Engineer: The target is a DUF4440 domain-containing protein from Acidobacteriaceae.

Target sequence: MNTAETLRELEEQLLDSSIRKNAEAISSLLAEDFQEFGSSGRVFSKPEIIATLQTESPARLSLGHFHAQLLANNIALITYRSRREEPGMPAIETLRNSIWVVRDGHWRLLFHQGTRALESPANDTQLRNEP

Starting minibinder: SRDEEVKRKYKAKIRAYLLLVENADDLLEKLEAAETPLELAKAVRQIYRAIDRIYKQAKKLGTATEEQLAVMDELLDALFEYYAYSVGGGVQ

The predicted pose of the binder on its target:
């Protein structure tokens, strides 16, 4: 697998509900000095993310528009659009970036940031593709 | 705060439309009793679902005026935007 495929699989693990509830699995994916600027405007540390995921509401999370860029042999910038689906609620879409670093021979998530998407890419695609 | 704004700004509108819901008193109690952002988000989700059900039923059956539907739509949008804001987060 190339590096981009590896990092996409790691990002998809972070969106998997069974992995998100597994503190050990999440801990192995995050750098010890991990930080997130959440789309809520909150700042999260590694322990705070692990604790938060234990009590989060059930939802289906997926990603699209995935891009990976190696900034150095051991540093990658990831961008994507996530989609949160919960029964009885409209979908929530968020633009996201991640910095991954190699620590002790393993990719670890160092930094993550989310920004609410203001418009749907489906609207842009539908307008161009409407019959 | 954003939380206090939701309680203050939308409480009367929420109360008016929740009178059509069998568990309105319970939902209003949860909204007023919420002390954390998580508790408030959960209350807002329940209120959104209840009002959305009324909105969709009224629209389908033609039992609401355009003005009433617009007010409910504005309230639903505000509730959703708060919920999306409160549960936002990538890794989380």
């Amino acid at each position: 697998m190339n590096t981009a495929e590896t990092l996409r699989e790691l990002e998809e693990q972070l969106l998997d509900s069974s992995i998100r509830k597994n503190a050990e699995a999440i801990s192995s994916l995050l750098a010890e000095d991990f930080q997130e600027f959440g789309s809520s405007g909150r700042v999260f540390s590694k322990p705070e993310i692990i604790a938060t995921l234990q009590t989060e509401s059930p939802a289906r999370l997926s990603l699209g528009h995935f891009h990976a860029q190696l900034l150095a042999n051991n540093i990658a910038l990831i961008t994507y659009r996530s989609r949160r689906e919960e029964p009885g609620m409209p979908a929530i879409e968020t633009l996201r970036n991640s910095i991954w670093v190699v620590r002790d021979g393993h990719w670890r998530l160092l930094f993550h940031q989310g920004t609410r998407a203001l418009e749907s890419p489906a609207n842009d695609t539908q307008l161009r593709n409407e019959p | 705060s954003r939380d206090e704004e939701v309680k203050r700004k939308y409480k009367a509108k929420i109360r008016a439309y929740l009178l059509l819901v069998e568990n309105a008193d319970d939902l209003l109690e949860k909204l007023e009793a919420a002390e954390t952002p998580l508790e408030l988000a959960k209350a807002v989700r329940q209120i959104y679902r209840a009002i959305d059900r009324i909105y969709k039923q009224a629209k389908k059956l033609g039992t609401a005026t355009e003005e009433q539907l617009a007010v409910m739509d504005e309230l639903l949008d505000a509730l959703f935007e708060y919920y999306a804001y409160s549960v936002g987060g990538g890794v989380q």

All structures and binding outcomes here are computed predictions, with nothing measured experimentally.

Engineer: The first step is G89N, in the binder's tail loop. What happens?

Analyst: It is predicted to be tolerated, with no gain, so the starting design remains the current lead. The glycine backbone hydrogen-bonds to target R96. Asparagine instead bonds to target S40 and rests against F44, apparently an even trade.

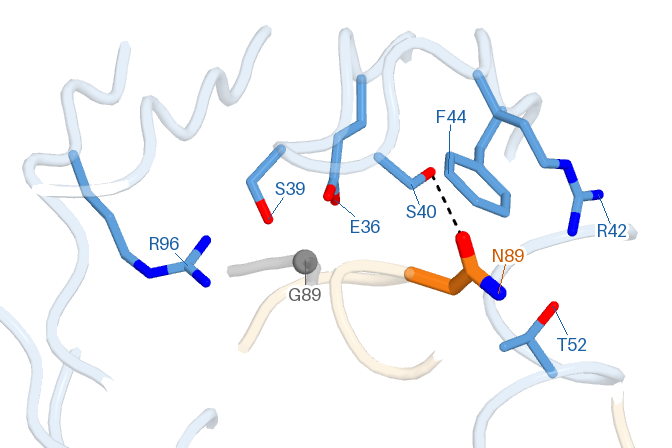
G89N near target S39, S40, F44 and R96, with the old side chain gray, the new one orange and target residues blue. Here and below, any dashes link polar atoms that lie close in one sampled model; the discussion ignores those that don't recur across predictions.

Engineer: And G88L, next door?

Analyst: Predicted binding is about the same, so glycine stays. It only grazes target S39 and S40, whereas leucine meets target I92 and makes a backbone hydrogen bond to R42. Binder V91 loses target H112, which may offset that.

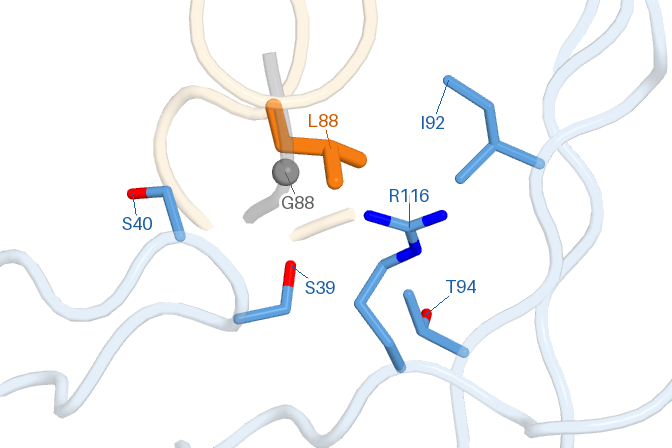
G88L with target S39, S40 and I92.

Engineer: What about E81G, in the binder's fourth helix?

Analyst: That is predicted to bind worse and is dropped. Glutamate forms a salt bridge with target R116, which glycine hardly reaches. The lost charge pair is a likely cause, and glycine also tends to destabilize helices.

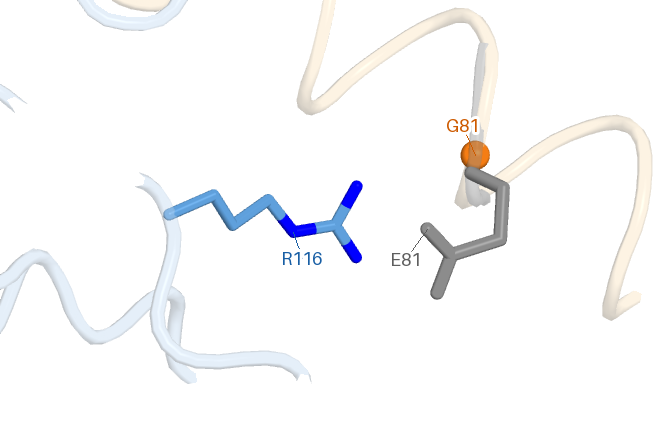
E81G beside target R116.

Engineer: How does F80W fare in the same helix?

Analyst: It is a predicted loss, so phenylalanine stays. Both rings lie against target P90 and I92, so the contacts don't explain it. The larger indole may fit less comfortably.

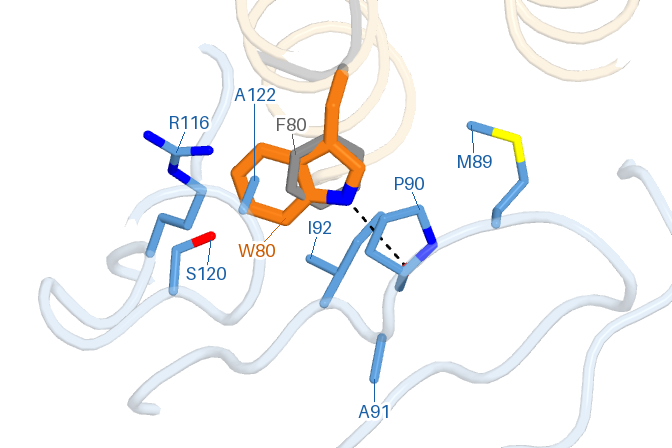
F80W among target M89, P90 and I92.

Engineer: Suppose A84L and G88R go in together?

Analyst: The pair is predicted to be tolerated, without displacing the current lead. Leucine keeps alanine's contact with target I92 and adds R116, while arginine merely brushes target S39, S40 and F44. Binder E81 loses its bridge to target R116, and binder D3 gains one to target R42, perhaps balancing out.

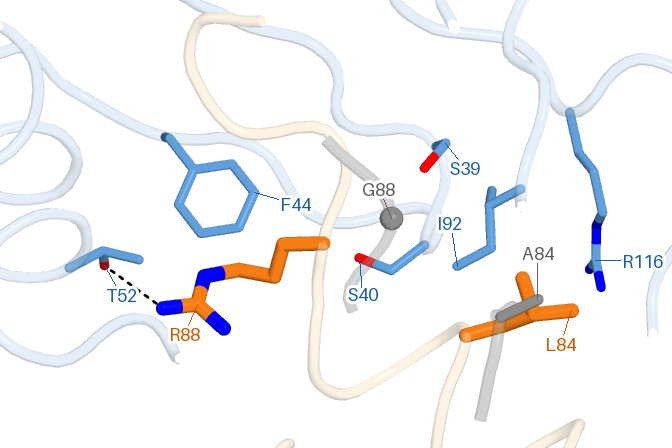
A84L and G88R with target S39, S40, F44, I92 and R116.

Engineer: What does Q92N do at the binder's very end?

Analyst: No real change in binding is predicted, and it is not kept. Glutamine lies against target F44, I49 and T52. The shorter asparagine gives those up for a hydrogen bond to target R96, suggesting the tail has alternative resting places.

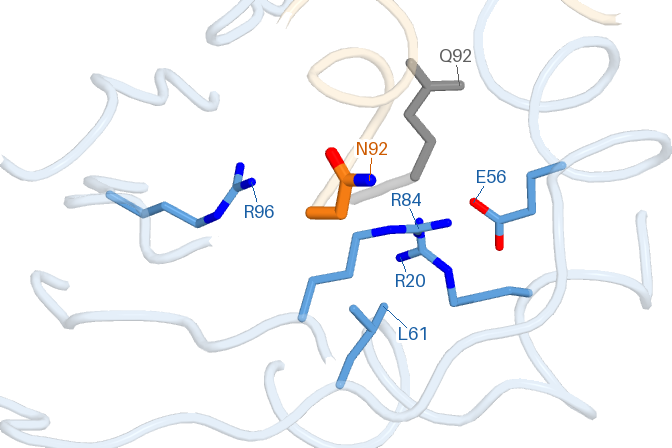
Q92N, with the old binder laid onto the new pose, near target R20, R84 and R96.

Engineer: Over in the third helix, how about R49F?

Analyst: Expect a weaker binder, so arginine stays. It hydrogen-bonds to the backbone of target P87 and touches G88. Phenylalanine sits against target G88 and M89 but cannot donate that bond, which probably matters along this loop.

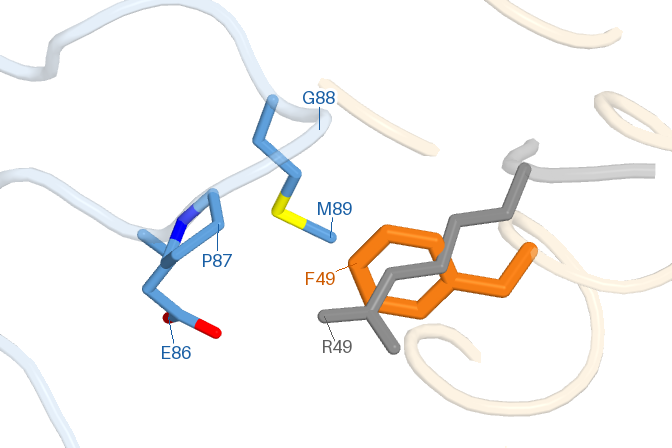
R49F beside target E86, P87, G88 and M89.

Engineer: And its neighbor, Y48M?

Analyst: The swap is predicted to be damaging and is left out. Tyrosine covers target M89 and P90, while methionine retains only M89. Aromatic rings stack well against proline, and a flexible chain seems a poor substitute.

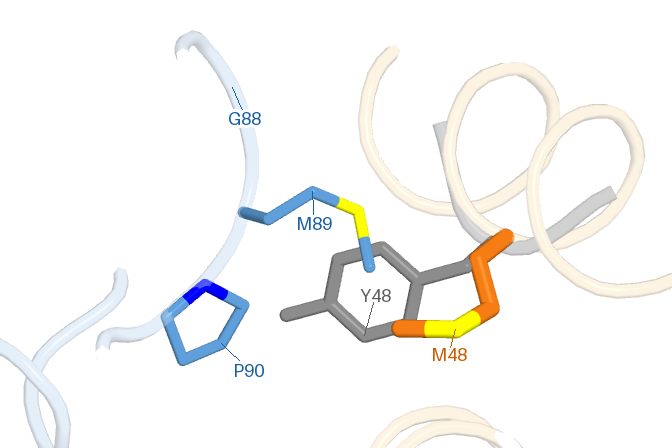
Y48M with target G88, M89 and P90.

Engineer: What comes of Y85H, in the fourth helix?

Analyst: Binding is predicted to hold about level, leaving the current lead unchanged. Histidine preserves tyrosine's contact with target S40 and adds a hydrogen bond to its backbone. Either polar ring appears acceptable in this pose.

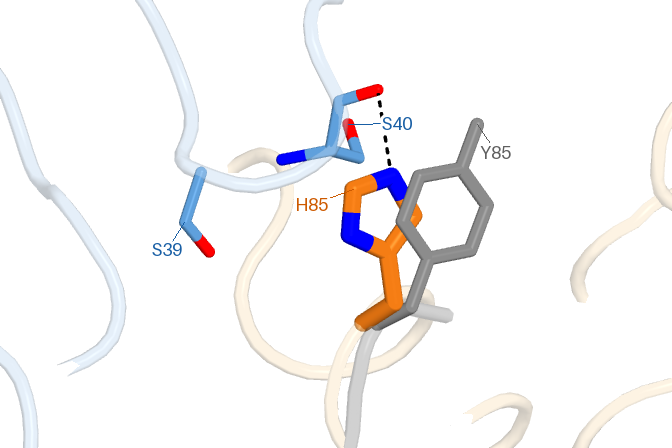
Y85H next to target S39 and S40.

Engineer: Back at the tail, what about Q92L?

Analyst: It is predicted to be tolerated, but is not adopted. Leucine keeps target I49, exchanges F44 and T52 for L14 and H112, and bonds through its backbone to R20 and E36. Binder V91 shifts off target H112, so leucine may simply take over part of its role.

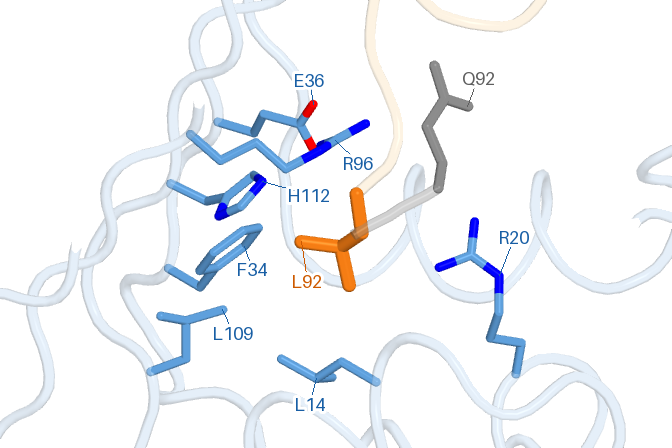
Q92L among target L14, R20, E36 and H112.

Engineer: What if the fourth helix takes both E81R and Y83M?

Analyst: That gives a large predicted loss and is discarded. Originally, E81 pairs with target R116, and Y83 hydrogen-bonds to target E86 and leans on M89. The variant cannot be placed reliably, so its contacts are unknown. Charge repulsion and the missing tyrosine hydroxyl are both plausible causes.

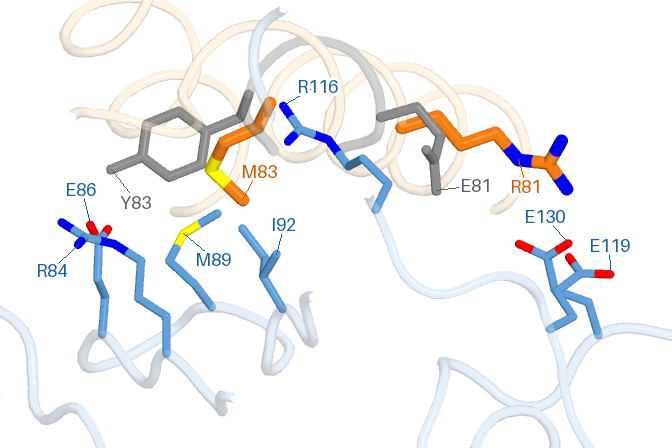
E81R and Y83M with target R84, E86, M89 and R116.

Engineer: How about R45Y in the third helix, with V91T in the tail?

Analyst: Together they are predicted to bind worse, and neither is kept. Tyrosine still touches target M89 and bonds to the backbone of P87, but loses arginine's salt bridge to E86. Valine nestles among target L14, F34, I49 and H112, whereas the more polar threonine leaves that largely hydrophobic patch and bonds to R96. Either change could be responsible.

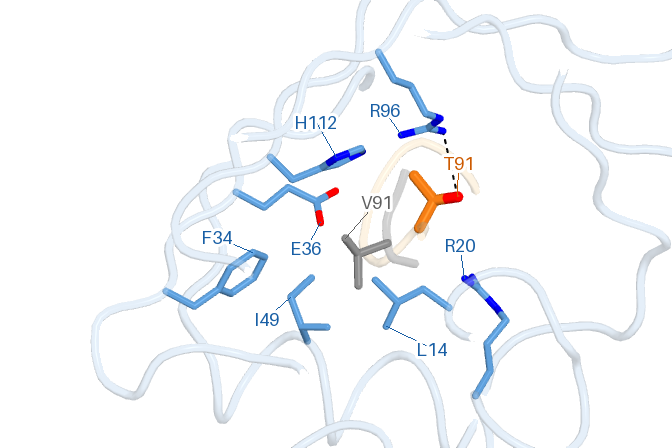
V91T with target L14, F34, I49, R96 and H112.

Engineer: What does Y48A do?

Analyst: It is expected to be a much weaker binder, so tyrosine stays. Alanine holds neither target M89 nor P90, and binder F80 slips from target I92 toward M89. Methionine's partial coverage costs less, suggesting that this position needs to span the loop.

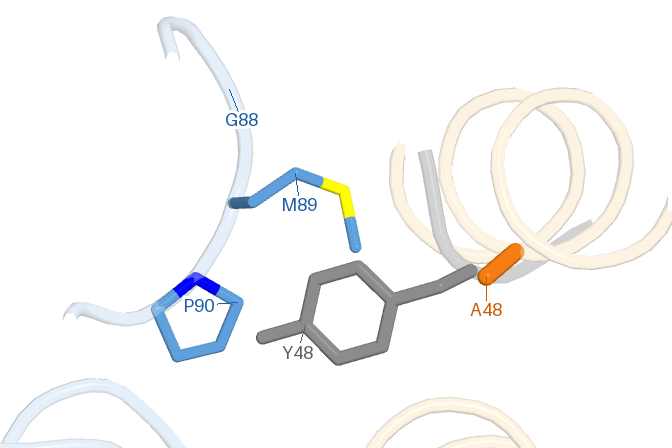
Y48A facing target G88, M89 and P90.

Engineer: And F80W combined with Q92T?

Analyst: The combination is predicted to be damaging and is set aside. Tryptophan again keeps target P90 and I92. Threonine leaves target F44, I49 and T52 for L14, with backbone bonds to R20 and H112. F80W is a predicted loss alone, so it could account for this result.

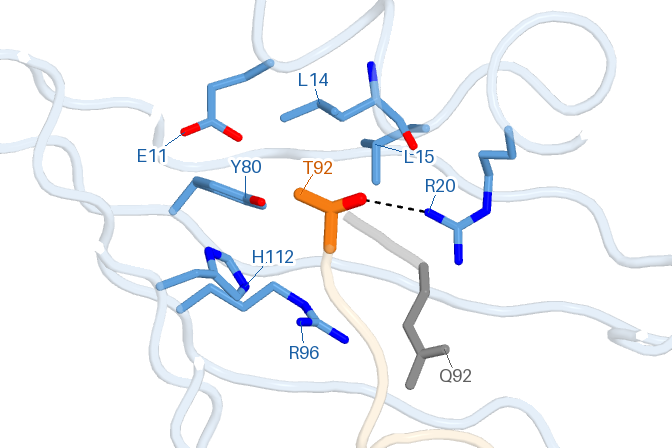
Q92T, with the old binder laid onto the new pose, near target L14, R20 and H112.

Engineer: Next comes E29A in the second helix, with K56R in the third.

Analyst: This is a large predicted gain, and the pair becomes the current lead. Neither position touches the target consistently, before or after. Elsewhere, binder Y83 adds a hydrogen bond to target R84 and contact with I92, binder Y85 bonds through its backbone to target R42, and binder A84 loses target I92. The effect may be indirect, through the binder's fold or pose, and neither swap can be credited alone.

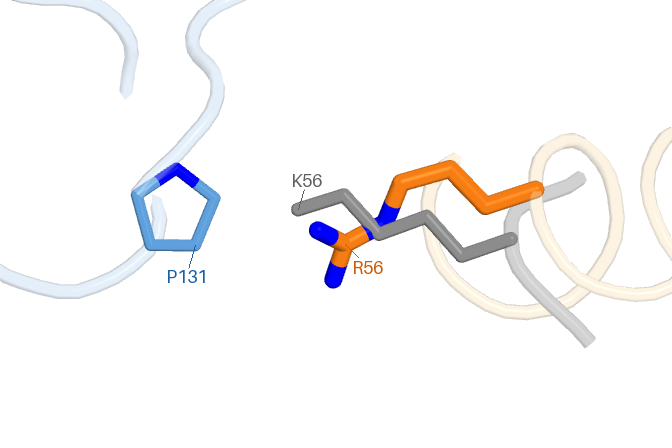
K56R with target P131.

Engineer: On that background, what about L79A in the fourth helix?

Analyst: It is predicted to bind better and joins the current lead. Neither leucine nor alanine has a lasting hold on the target. Binder D3 gains a salt bridge to target R42, and binder R45 settles against target E86, though also near the like-charged R84. Binder Q92 stops resting against target R96. A smaller side chain might let the helices adjust, but that is an inference.

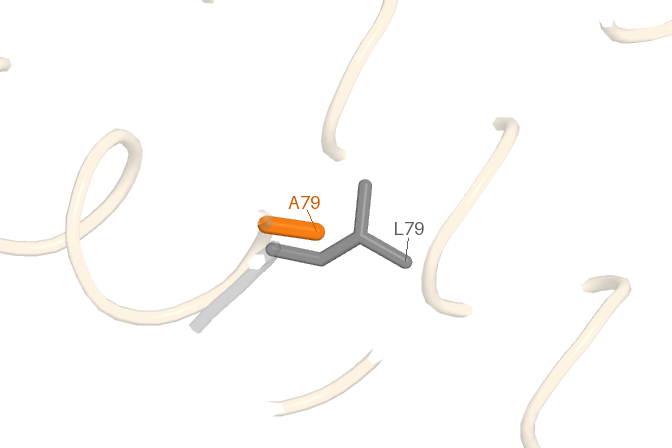
L79A, with no target residue close enough to draw.

Engineer: How do D3A in the first helix and V87N in the fourth compare?

Analyst: They are predicted to bind far worse, so both are rejected. Alanine removes the bridge to target R42. Asparagine keeps valine's contact with target R84 and adds a hydrogen bond, while binder R49 loses its bridge to target E86 and its contact with G88. Those lost charge pairs may matter, but the swaps cannot be separated.

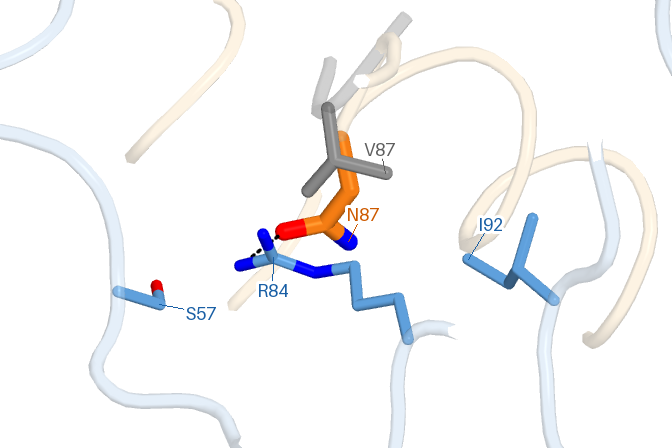
V87N with target S57, R84 and I92.

Engineer: And D77R with Y85H, both in the fourth helix?

Analyst: The result is a predicted loss, and the current lead stands. Aspartate's bridge to target R128 disappears, as do the contacts of binder Y48, Y55 and L76 with that arginine. Histidine keeps target S40 but loses tyrosine's hold on R42. Charge reversal is a reasonable suspect, although the earlier neutral result for Y85H comes from a design where Y85 lacks that R42 contact.

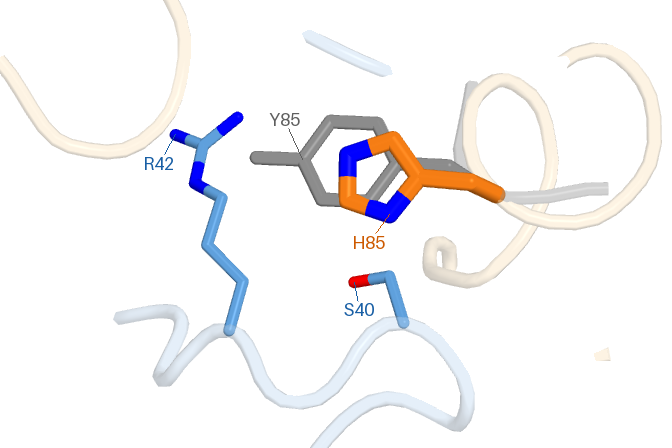
Y85H beside target S40 and R42.

Engineer: Which design is best overall?

Analyst: The one carrying E29A, K56R and L79A. It is predicted to bind far better than the start, with a confidently modelled interface.

Final sequence: SRDEEVKRKYKAKIRAYLLLVENADDLLAKLEAAETPLELAKAVRQIYRAIDRIYRQAKKLGTATEEQLAVMDELLDAAFEYYAYSVGGGVQ

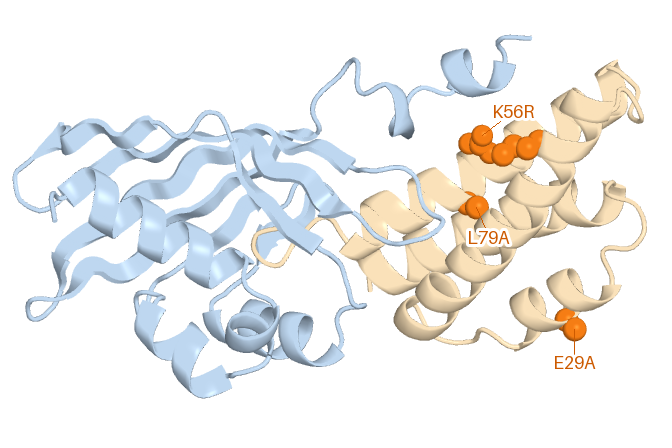
The final complex, with the target pale blue, the binder pale orange and side chains that differ from the start as orange spheres.

Engineer: So what does this target want from a binder?

Analyst: The predictions favor aromatic cover for the target's M89, P90 and I92, with tyrosine at binder position 48 and phenylalanine at 80. They also favor arginine at 49, bonding to the target's P87 backbone, and glutamate at 81 facing target R116.

Combined swaps give weaker support to binder R45 and Y83 near target E86, acids at binder 3 and 77 for target R42 and R128, and a hydrophobic V91 against target L14. Binder positions 88, 89 and 92 accept some variety without predicted benefit, and the gains come from positions without direct contact.

The predictions argue against shrinking Y48, enlarging F80, making position 49 aromatic, or putting positive charge where the binder's acids face the target's arginines.